Side-chain swaps in a minibinder for the thiamin biosynthesis sulfur carrier protein

The target is a bacterial thiamin biosynthesis sulfur carrier protein: MLTLTVNGKTRTYHNLASLSDLLQQLQFDPERVAIEYNGTIVTRDRFATTALHTGDRVEIVQFVGGG

The starting design is a 94-residue minibinder: SESTYSSKDVKKLLKKLQKKGIKIFVELKGKILKPKLIDKKGSLTPKQRKKVKKLANYEIIHLKAKPSKDEIRRSARVAAKILIQNAAKIILGV

Backbone model:
Amino acid sequence: MLTLTVNGKTRTYHNLASLSDLLQQLQFDPERVAIEYNGTIVTRDRFATTALHTGDRVEIVQFVGGG
Amino acid sequence: SESTYSSKDVKKLLKKLQKKGIKIFVELKGKILKPKLIDKKGSLTPKQRKKVKKLANYEIIHLKAKPSKDEIRRSARVAAKILIQNAAKIILGV
């Protein structure tokens, strides 16, 4: 059980370990998002290995790419 | 804030880009945030200009329905950080 601040809203999450798990629960497409994890931009190749802890702050923004 | 380390790095990159006459901002158009880069001094090579133009097209952000002003501001900060970091790779060679 983790308490995270996601996009400015603090909530309790269950059955999460990584940013990938968070994206899956929130139904974001990992190919179309940018993540700022505690102030640092995290690249997509690190979503699965970035562990979450209570008190973490995550900003998730969705790209509309394909210029 | 608790993210001072990463914000500090981006702030340094932005200052270096500004010394080269590069202005970075984020434009809100409807529900879309569009990061923008202006070369005020004309210091970019044609190759750099082409890469930067492609970068701006790929970093367009789509906001959720009914975003709050705080959500817009935070999303714009993320968009700006991404453009600054990627533009610095192209322009400054970092």

Nothing here is measured in a lab: the structures are computed, and each effect is judged from the predicted interface.

Is Val78Tyr, in the binder's third helix, tolerated without loss of affinity? No, affinity is predicted to fall. The valine rests against target Glu36 and Val61, whereas the tyrosine variant cannot be placed reliably on the target. The ring is probably too large for that space. The starting design remains the incumbent, the best so far, on which the next swap is made.

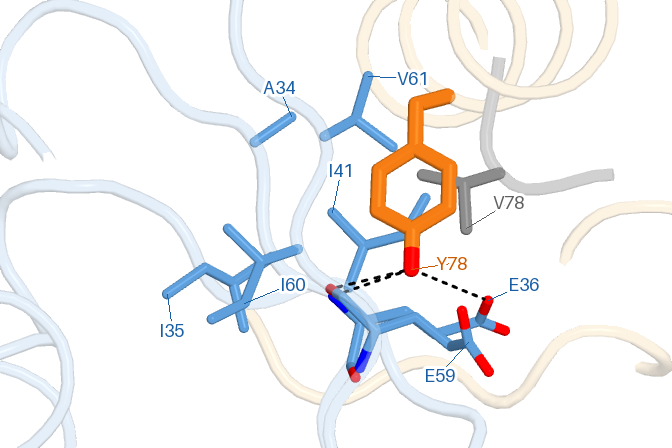
Binder Val78Tyr, with the old side chain in gray, the new one in orange, and target residues including Glu36, Ile41 and Val61 in blue. Throughout, dashed lines are the polar contacts of just the one model drawn; the text counts only contacts that most of the models share.

Is a variant with the loop swaps Glu2Ala and Ile61His worse at binding than the incumbent? No, they are predicted to be comparable. Binder Ala2 only grazes target Thr43, while binder residue 61 shifts from target Val61 to Val64. The backbone hydrogen bond to target Val64 passes from binder Ile60 to binder Glu59, and binder Tyr5 gains one with target Ile41. Gains and losses seem to cancel, and neither swap is kept.

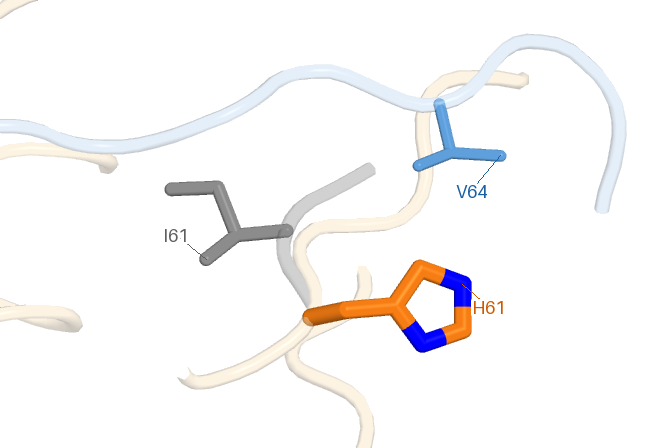
Binder Ile61His beside target Val64, with the old binder laid onto the new pose.

Assuming the Glu2Lys variant were built, would it beat the incumbent at binding? Probably not; the prediction has them even. This binder loop position has no lasting contact with the target under either charge. Binder Ser3 gains a hydrogen bond to target Arg46 without evident benefit, and the incumbent stays.

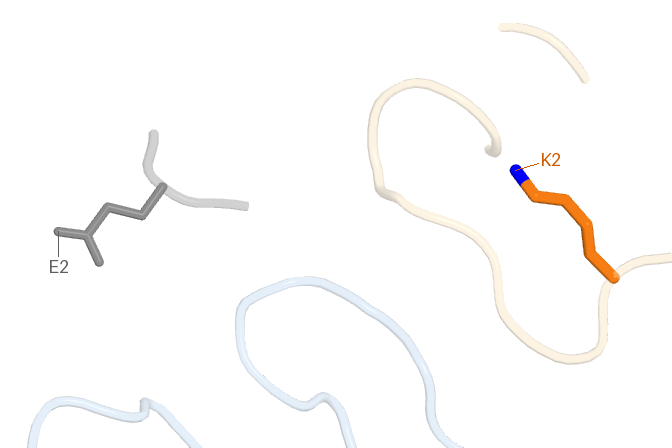
Binder Glu2Lys, with the old binder laid onto the new pose and no target residue near enough to draw.

Is pairing Glu2Lys with Ser6Thr harmful or helpful to the complex? Neither; it is modelled as roughly neutral. Binder Lys2 again finds no partner, and Thr6, in the same loop, skims target Gly39 and Thr40 just as the serine does. Binder Ile60 loses its backbone hydrogen bond to target Val64 at no apparent cost. The pair is set aside.

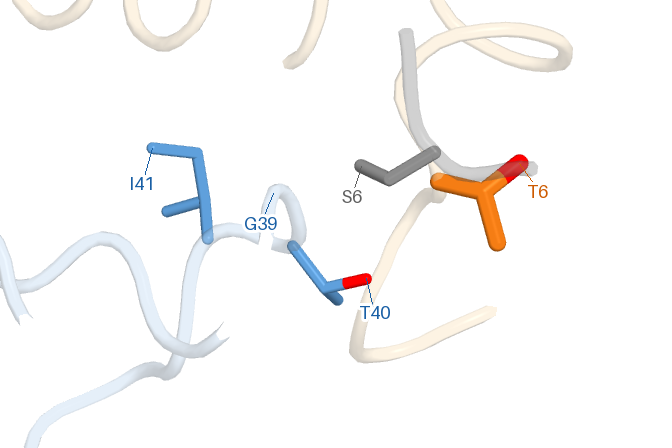
Binder Ser6Thr near target Gly39, Thr40 and Ile41.

How would Ile60Tyr with Arg74Tyr change the interaction? They are predicted to weaken it. In the incumbent, loop residue Ile60 lies against target Val64 and shares a backbone hydrogen bond with it. Binder Arg74, in the third helix, forms a salt bridge with target Glu59 and a hydrogen bond to the backbone of target Asn7. The variant has no dependable pose and is dropped. Losing the positive charge is a plausible cause, though either swap could be responsible.

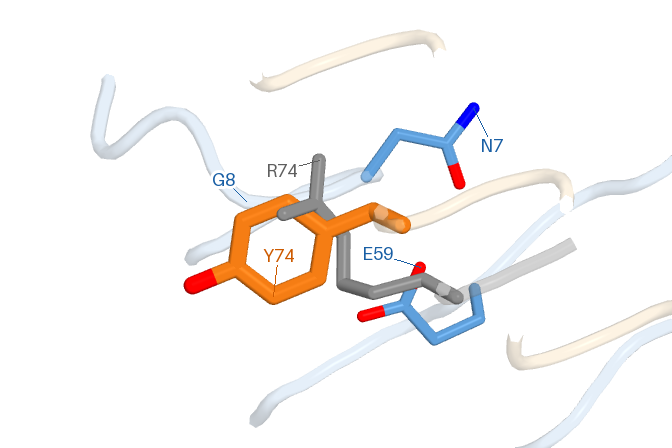
Binder Arg74Tyr near target Asn7, Gly8 and Glu59.

Is Asn57His, in the binder's second helix, expected to enhance or reduce affinity? It is expected to do neither. The asparagine brushes the target's tail from Val64 to Gly67, and the histidine settles against target Gly66. A glycine in a presumably mobile tail offers little surface to bury, which may explain the indifference. The binder keeps Asn57.

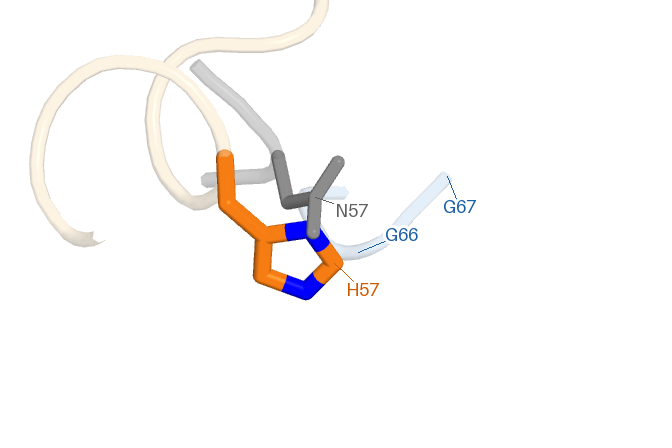
Binder Asn57His beside target Gly66 and Gly67.

Are Ile60Arg and Arg74Val tolerated together without loss of affinity? No, predicted affinity drops, and both are discarded. No trustworthy pose emerges, so only the old contacts offer clues. Valine cannot replace the binder's salt bridge to target Glu59, and arginine puts a charge where isoleucine meets the nonpolar target Val64. This step cannot separate the two effects.

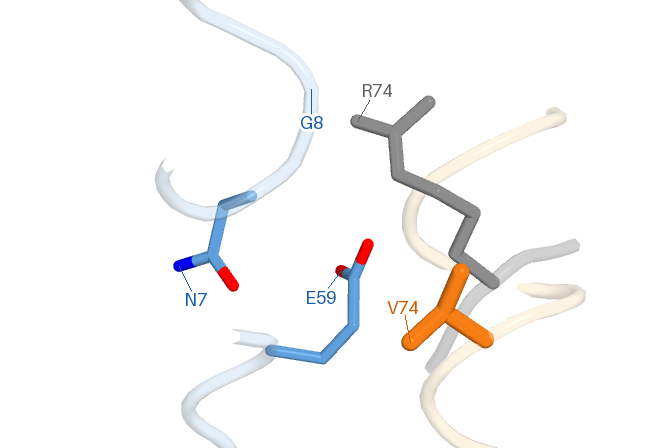
Binder Arg74Val near target Asn7, Gly8 and Glu59.

Is the variant with Arg74Glu and Ser75Glu worse at binding than the incumbent? Yes, it is computed to be worse, and it is not kept. Binder Ser75 only grazes target Val61, but its helix neighbor Arg74 pairs with target Glu59. Two new negative charges would probably repel that glutamate, although the variant's placement is too uncertain to show this.

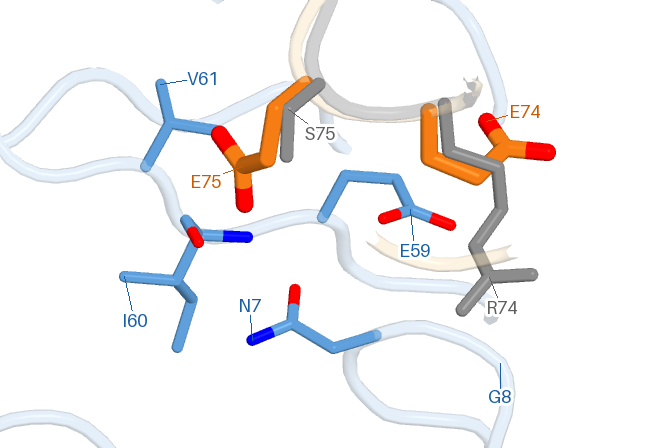
Binder Arg74Glu and Ser75Glu, laid onto the earlier design's pose, near target Asn7, Glu59 and Val61.

If the Ser75Lys variant were built, would it outdo the incumbent at binding? Most likely yes, and by a large predicted margin. Where serine hardly reaches the target, lysine lies along target Glu59 and Val61, forms a salt bridge with that glutamate, and hydrogen bonds to target Asn7 and the backbone of target Ile60. Its long carbon chain and charged tip appear to suit a site that is partly nonpolar and partly acidic. Elsewhere, binder Ile32 meets target Val64, while binder Lys81 loses its packing against target Glu36 but keeps the salt bridge. This variant becomes the incumbent.

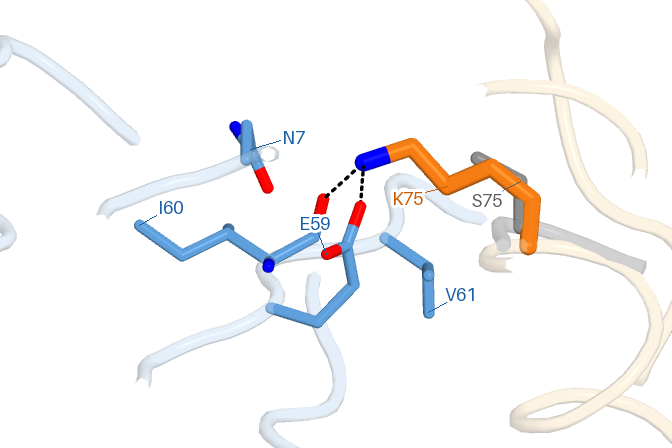
Binder Ser75Lys among target Asn7, Glu59, Ile60 and Val61.

Is Arg77Tyr with Lys81Leu harmful or helpful to the complex? Very harmful, according to the prediction. In the incumbent, both of these third-helix residues form salt bridges with target Glu36, and Lys81 also hydrogen bonds to the backbone of target Gly39 and leans on target Ile41. The variant finds no convincing pose, perhaps because that glutamate loses both partners. The incumbent stands.

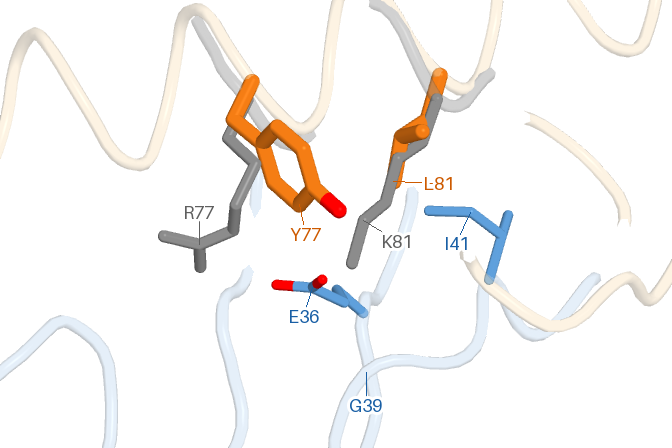
Binder Arg77Tyr and Lys81Leu near target Glu36, Gly39 and Ile41.

How would Thr4Trp with Lys81Ile change the interaction? They would greatly weaken it, as modelled, so neither is kept. Binder loop residue 4 goes from light contact with target residues 40 to 42 to resting on Val42. Binder Ile81 still meets target Ile41 but cannot make lysine's salt bridge or hydrogen bond. Binder Lys75 also loses part of its hold, and binder Ile32 leaves target Val64. Nonpolar contact alone may be insufficient at position 81, though the tryptophan could share the blame.

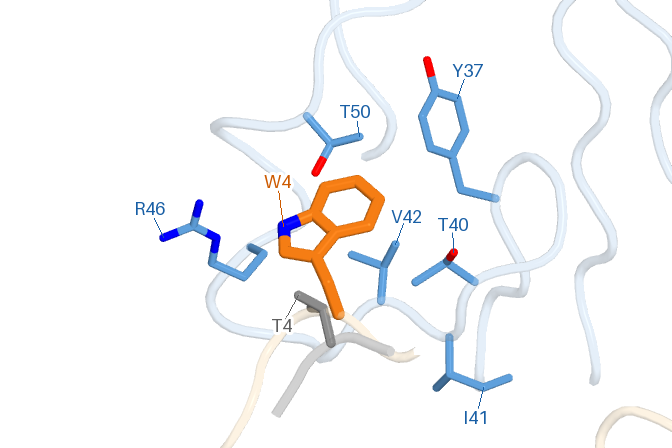
Binder Thr4Trp near target residues including Thr40, Ile41 and Val42.

Are the loop swaps Ile61Val and His62Leu expected to enhance or reduce affinity? They are expected to enhance it. The backbone hydrogen bond with target Gln62 moves from binder residue 62 to 61, which now lies against target Gln62 and Val64 instead of Val61 and Phe63. Binder Leu62 has no lasting contact, but binder Tyr58, Ile60 and Leu63 gain packing with target Phe63, Val61 and Phe28, respectively. The loop seems to slide into a closer fit along the target strand. Neither swap can be credited alone, and both enter the incumbent.

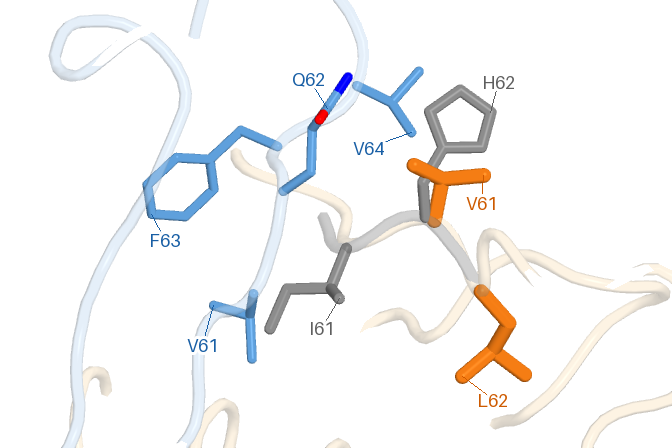
Binder Ile61Val and His62Leu alongside target Val61, Gln62, Phe63 and Val64.

Is Lys64Gln with Ile82Tyr tolerated without loss of affinity? No, the predicted loss is large. The loop swap removes a positive charge near target Lys9, which might seem useful. In the third helix, however, binder residue 82 trades target Ile41 for Ala34 and Phe63, and binder Val61 loses its hydrogen bond and packing with target Gln62. The bulky tyrosine may be displacing the loop. Both swaps are left behind.

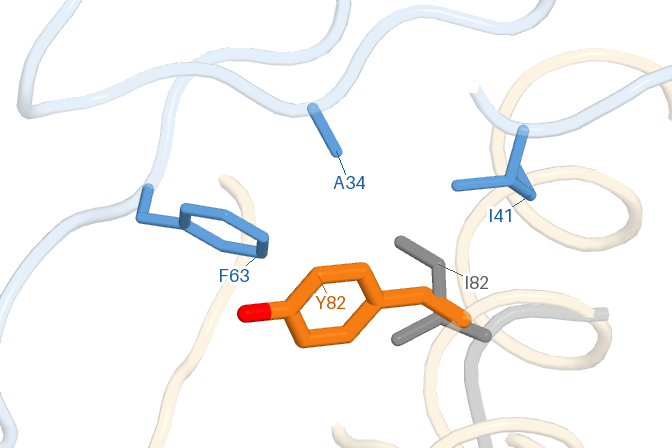
Binder Ile82Tyr among target Ala34, Ile41 and Phe63.

Is the variant with Glu2Lys and Ala79Leu worse at binding than the incumbent? No, it is predicted to be better, and it takes over with both swaps. Neither binder position holds a steady contact with the target before or after, so the contacts do not explain the gain. The neutral result for Glu2Lys in an earlier background hints at Leu79, in the third helix, but that swap is not tested alone.

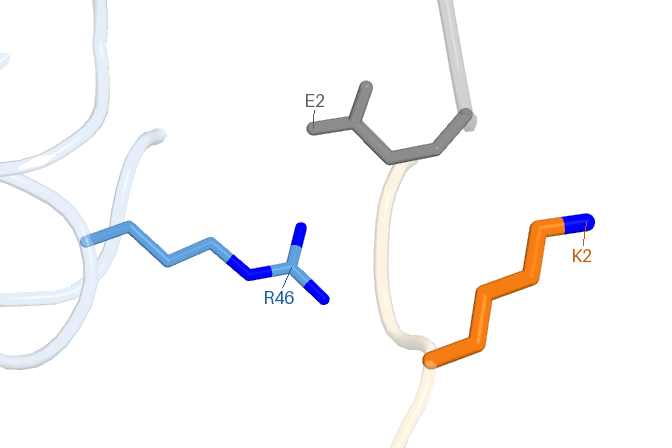
Binder Glu2Lys with target Arg46, the old binder laid onto the new pose.

Assuming a variant with Ile32Gln and Ile82Val were built, would it beat the incumbent? Probably not; it is predicted to fall short, and it is not kept. In the binder's second strand, the polar glutamine gives up isoleucine's contact with target Val64. The smaller binder Val82 still reaches target Ile41, but binder Val61 loses its hold on target Gln62. Thinner nonpolar packing at either site could be the cause.

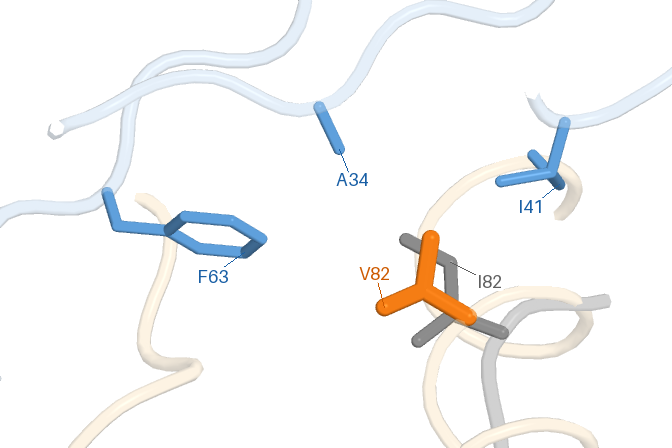
Binder Ile82Val among target Ala34, Ile41 and Phe63.

Is Ser7His with Ile60Thr harmful or helpful to the complex? It is computed to be harmful, so the incumbent stays. Residue 7, in the binder's first helix, skims target Gly39 either way. Binder Thr60 keeps isoleucine's contacts with target Val61, Gln62 and Phe63, and binder Ile82 even gains one with that phenylalanine. The contacts offer no clear explanation, although a smaller, more polar side chain at 60 may cover this greasy patch less well.

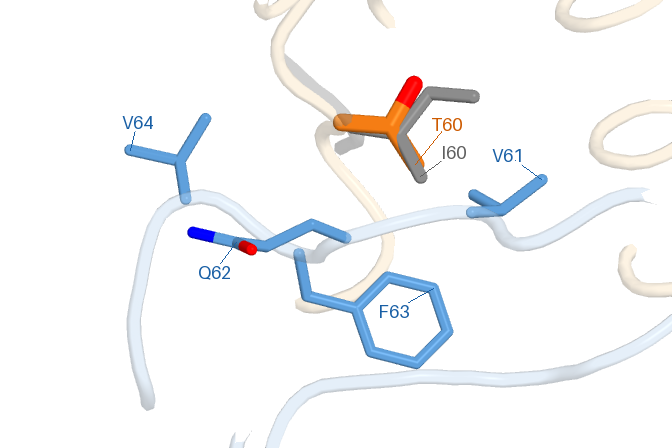
Binder Ile60Thr alongside target Val61, Gln62, Phe63 and Val64.

How would Arg74Asn with Lys75Tyr change the interaction? They are predicted to weaken it severely. The swaps remove both of the binder's salt bridges to target Glu59, from side chains that also hydrogen bond to target Asn7, and the variant cannot be docked with any certainty. The lost charges are a likely reason, and neither swap is carried forward.

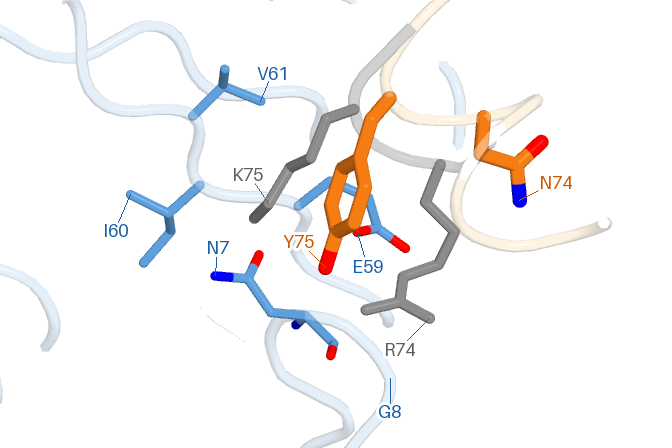
Binder Arg74Asn and Lys75Tyr near target Asn7, Glu59 and Val61.

Is Glu59Met with Lys81Arg expected to enhance or reduce affinity? It is expected to reduce it, and the pair is rejected. Binder Arg81 preserves lysine's contacts, but binder Met59 exchanges the backbone hydrogen bond and packing with target Val64 for contact with target Phe63. Binder Thr4, Ile32 and Ile60 also lose packing, while binder Ser3 gains contacts with target Thr43 and Arg46. A disturbed loop around residue 59 is a reasonable suspect, though the arginine is not cleared.

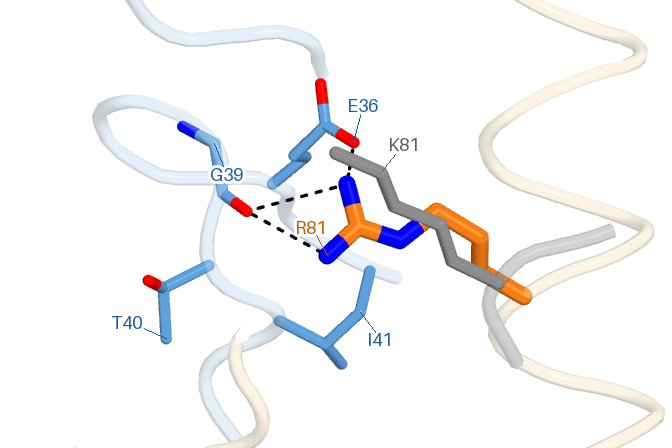
Binder Lys81Arg near target Glu36, Gly39, Thr40 and Ile41.

The best design overall, predicted to bind far better than the start, carries Glu2Lys, Ile61Val, His62Leu, Ser75Lys and Ala79Leu: SKSTYSSKDVKKLLKKLQKKGIKIFVELKGKILKPKLIDKKGSLTPKQRKKVKKLANYEIVLLKAKPSKDEIRRKARVLAKILIQNAAKIILGV

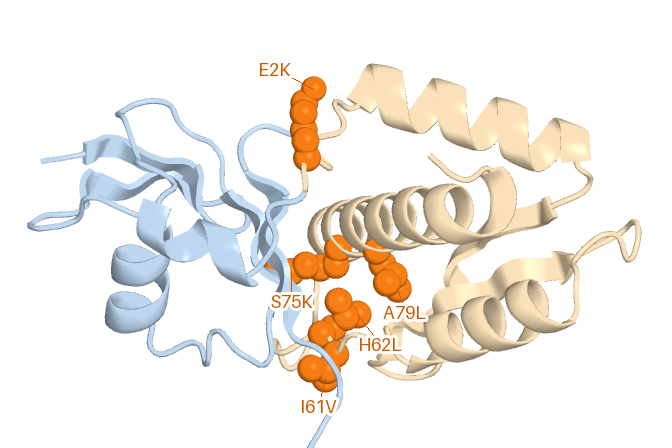
The whole final complex, with the target in pale blue, the binder in pale orange, and side chains that differ from the start as orange spheres.

In this confidently modelled interface, the predictions favor a binder helix that offers long, positive side chains to two target glutamates: Arg74 and Lys75 for target Glu59, and Arg77 and Lys81 for target Glu36. Lys75 has the clearest support, since its large gain comes from a single swap. Beside these charges, medium-sized nonpolar residues fit, with binder Val78 against target Val61 and binder Ile82 against target Ile41.

The predictions also favor a binder loop, residues 58 to 63, that follows target Val61 to Val64. Binder Glu59 and Val61 supply backbone hydrogen bonds, and binder Tyr58, Ile60, Val61 and Leu63 supply packing, helped by Ile32. Binder positions 2, 6 and 57 appear indifferent to the swaps tried. The changes to avoid are an aromatic ring at binder position 78 and, on the less direct evidence of paired swaps, a ring at 82, polar residues at 32 or 60, and neutral or acidic replacements for the helix's positive charges.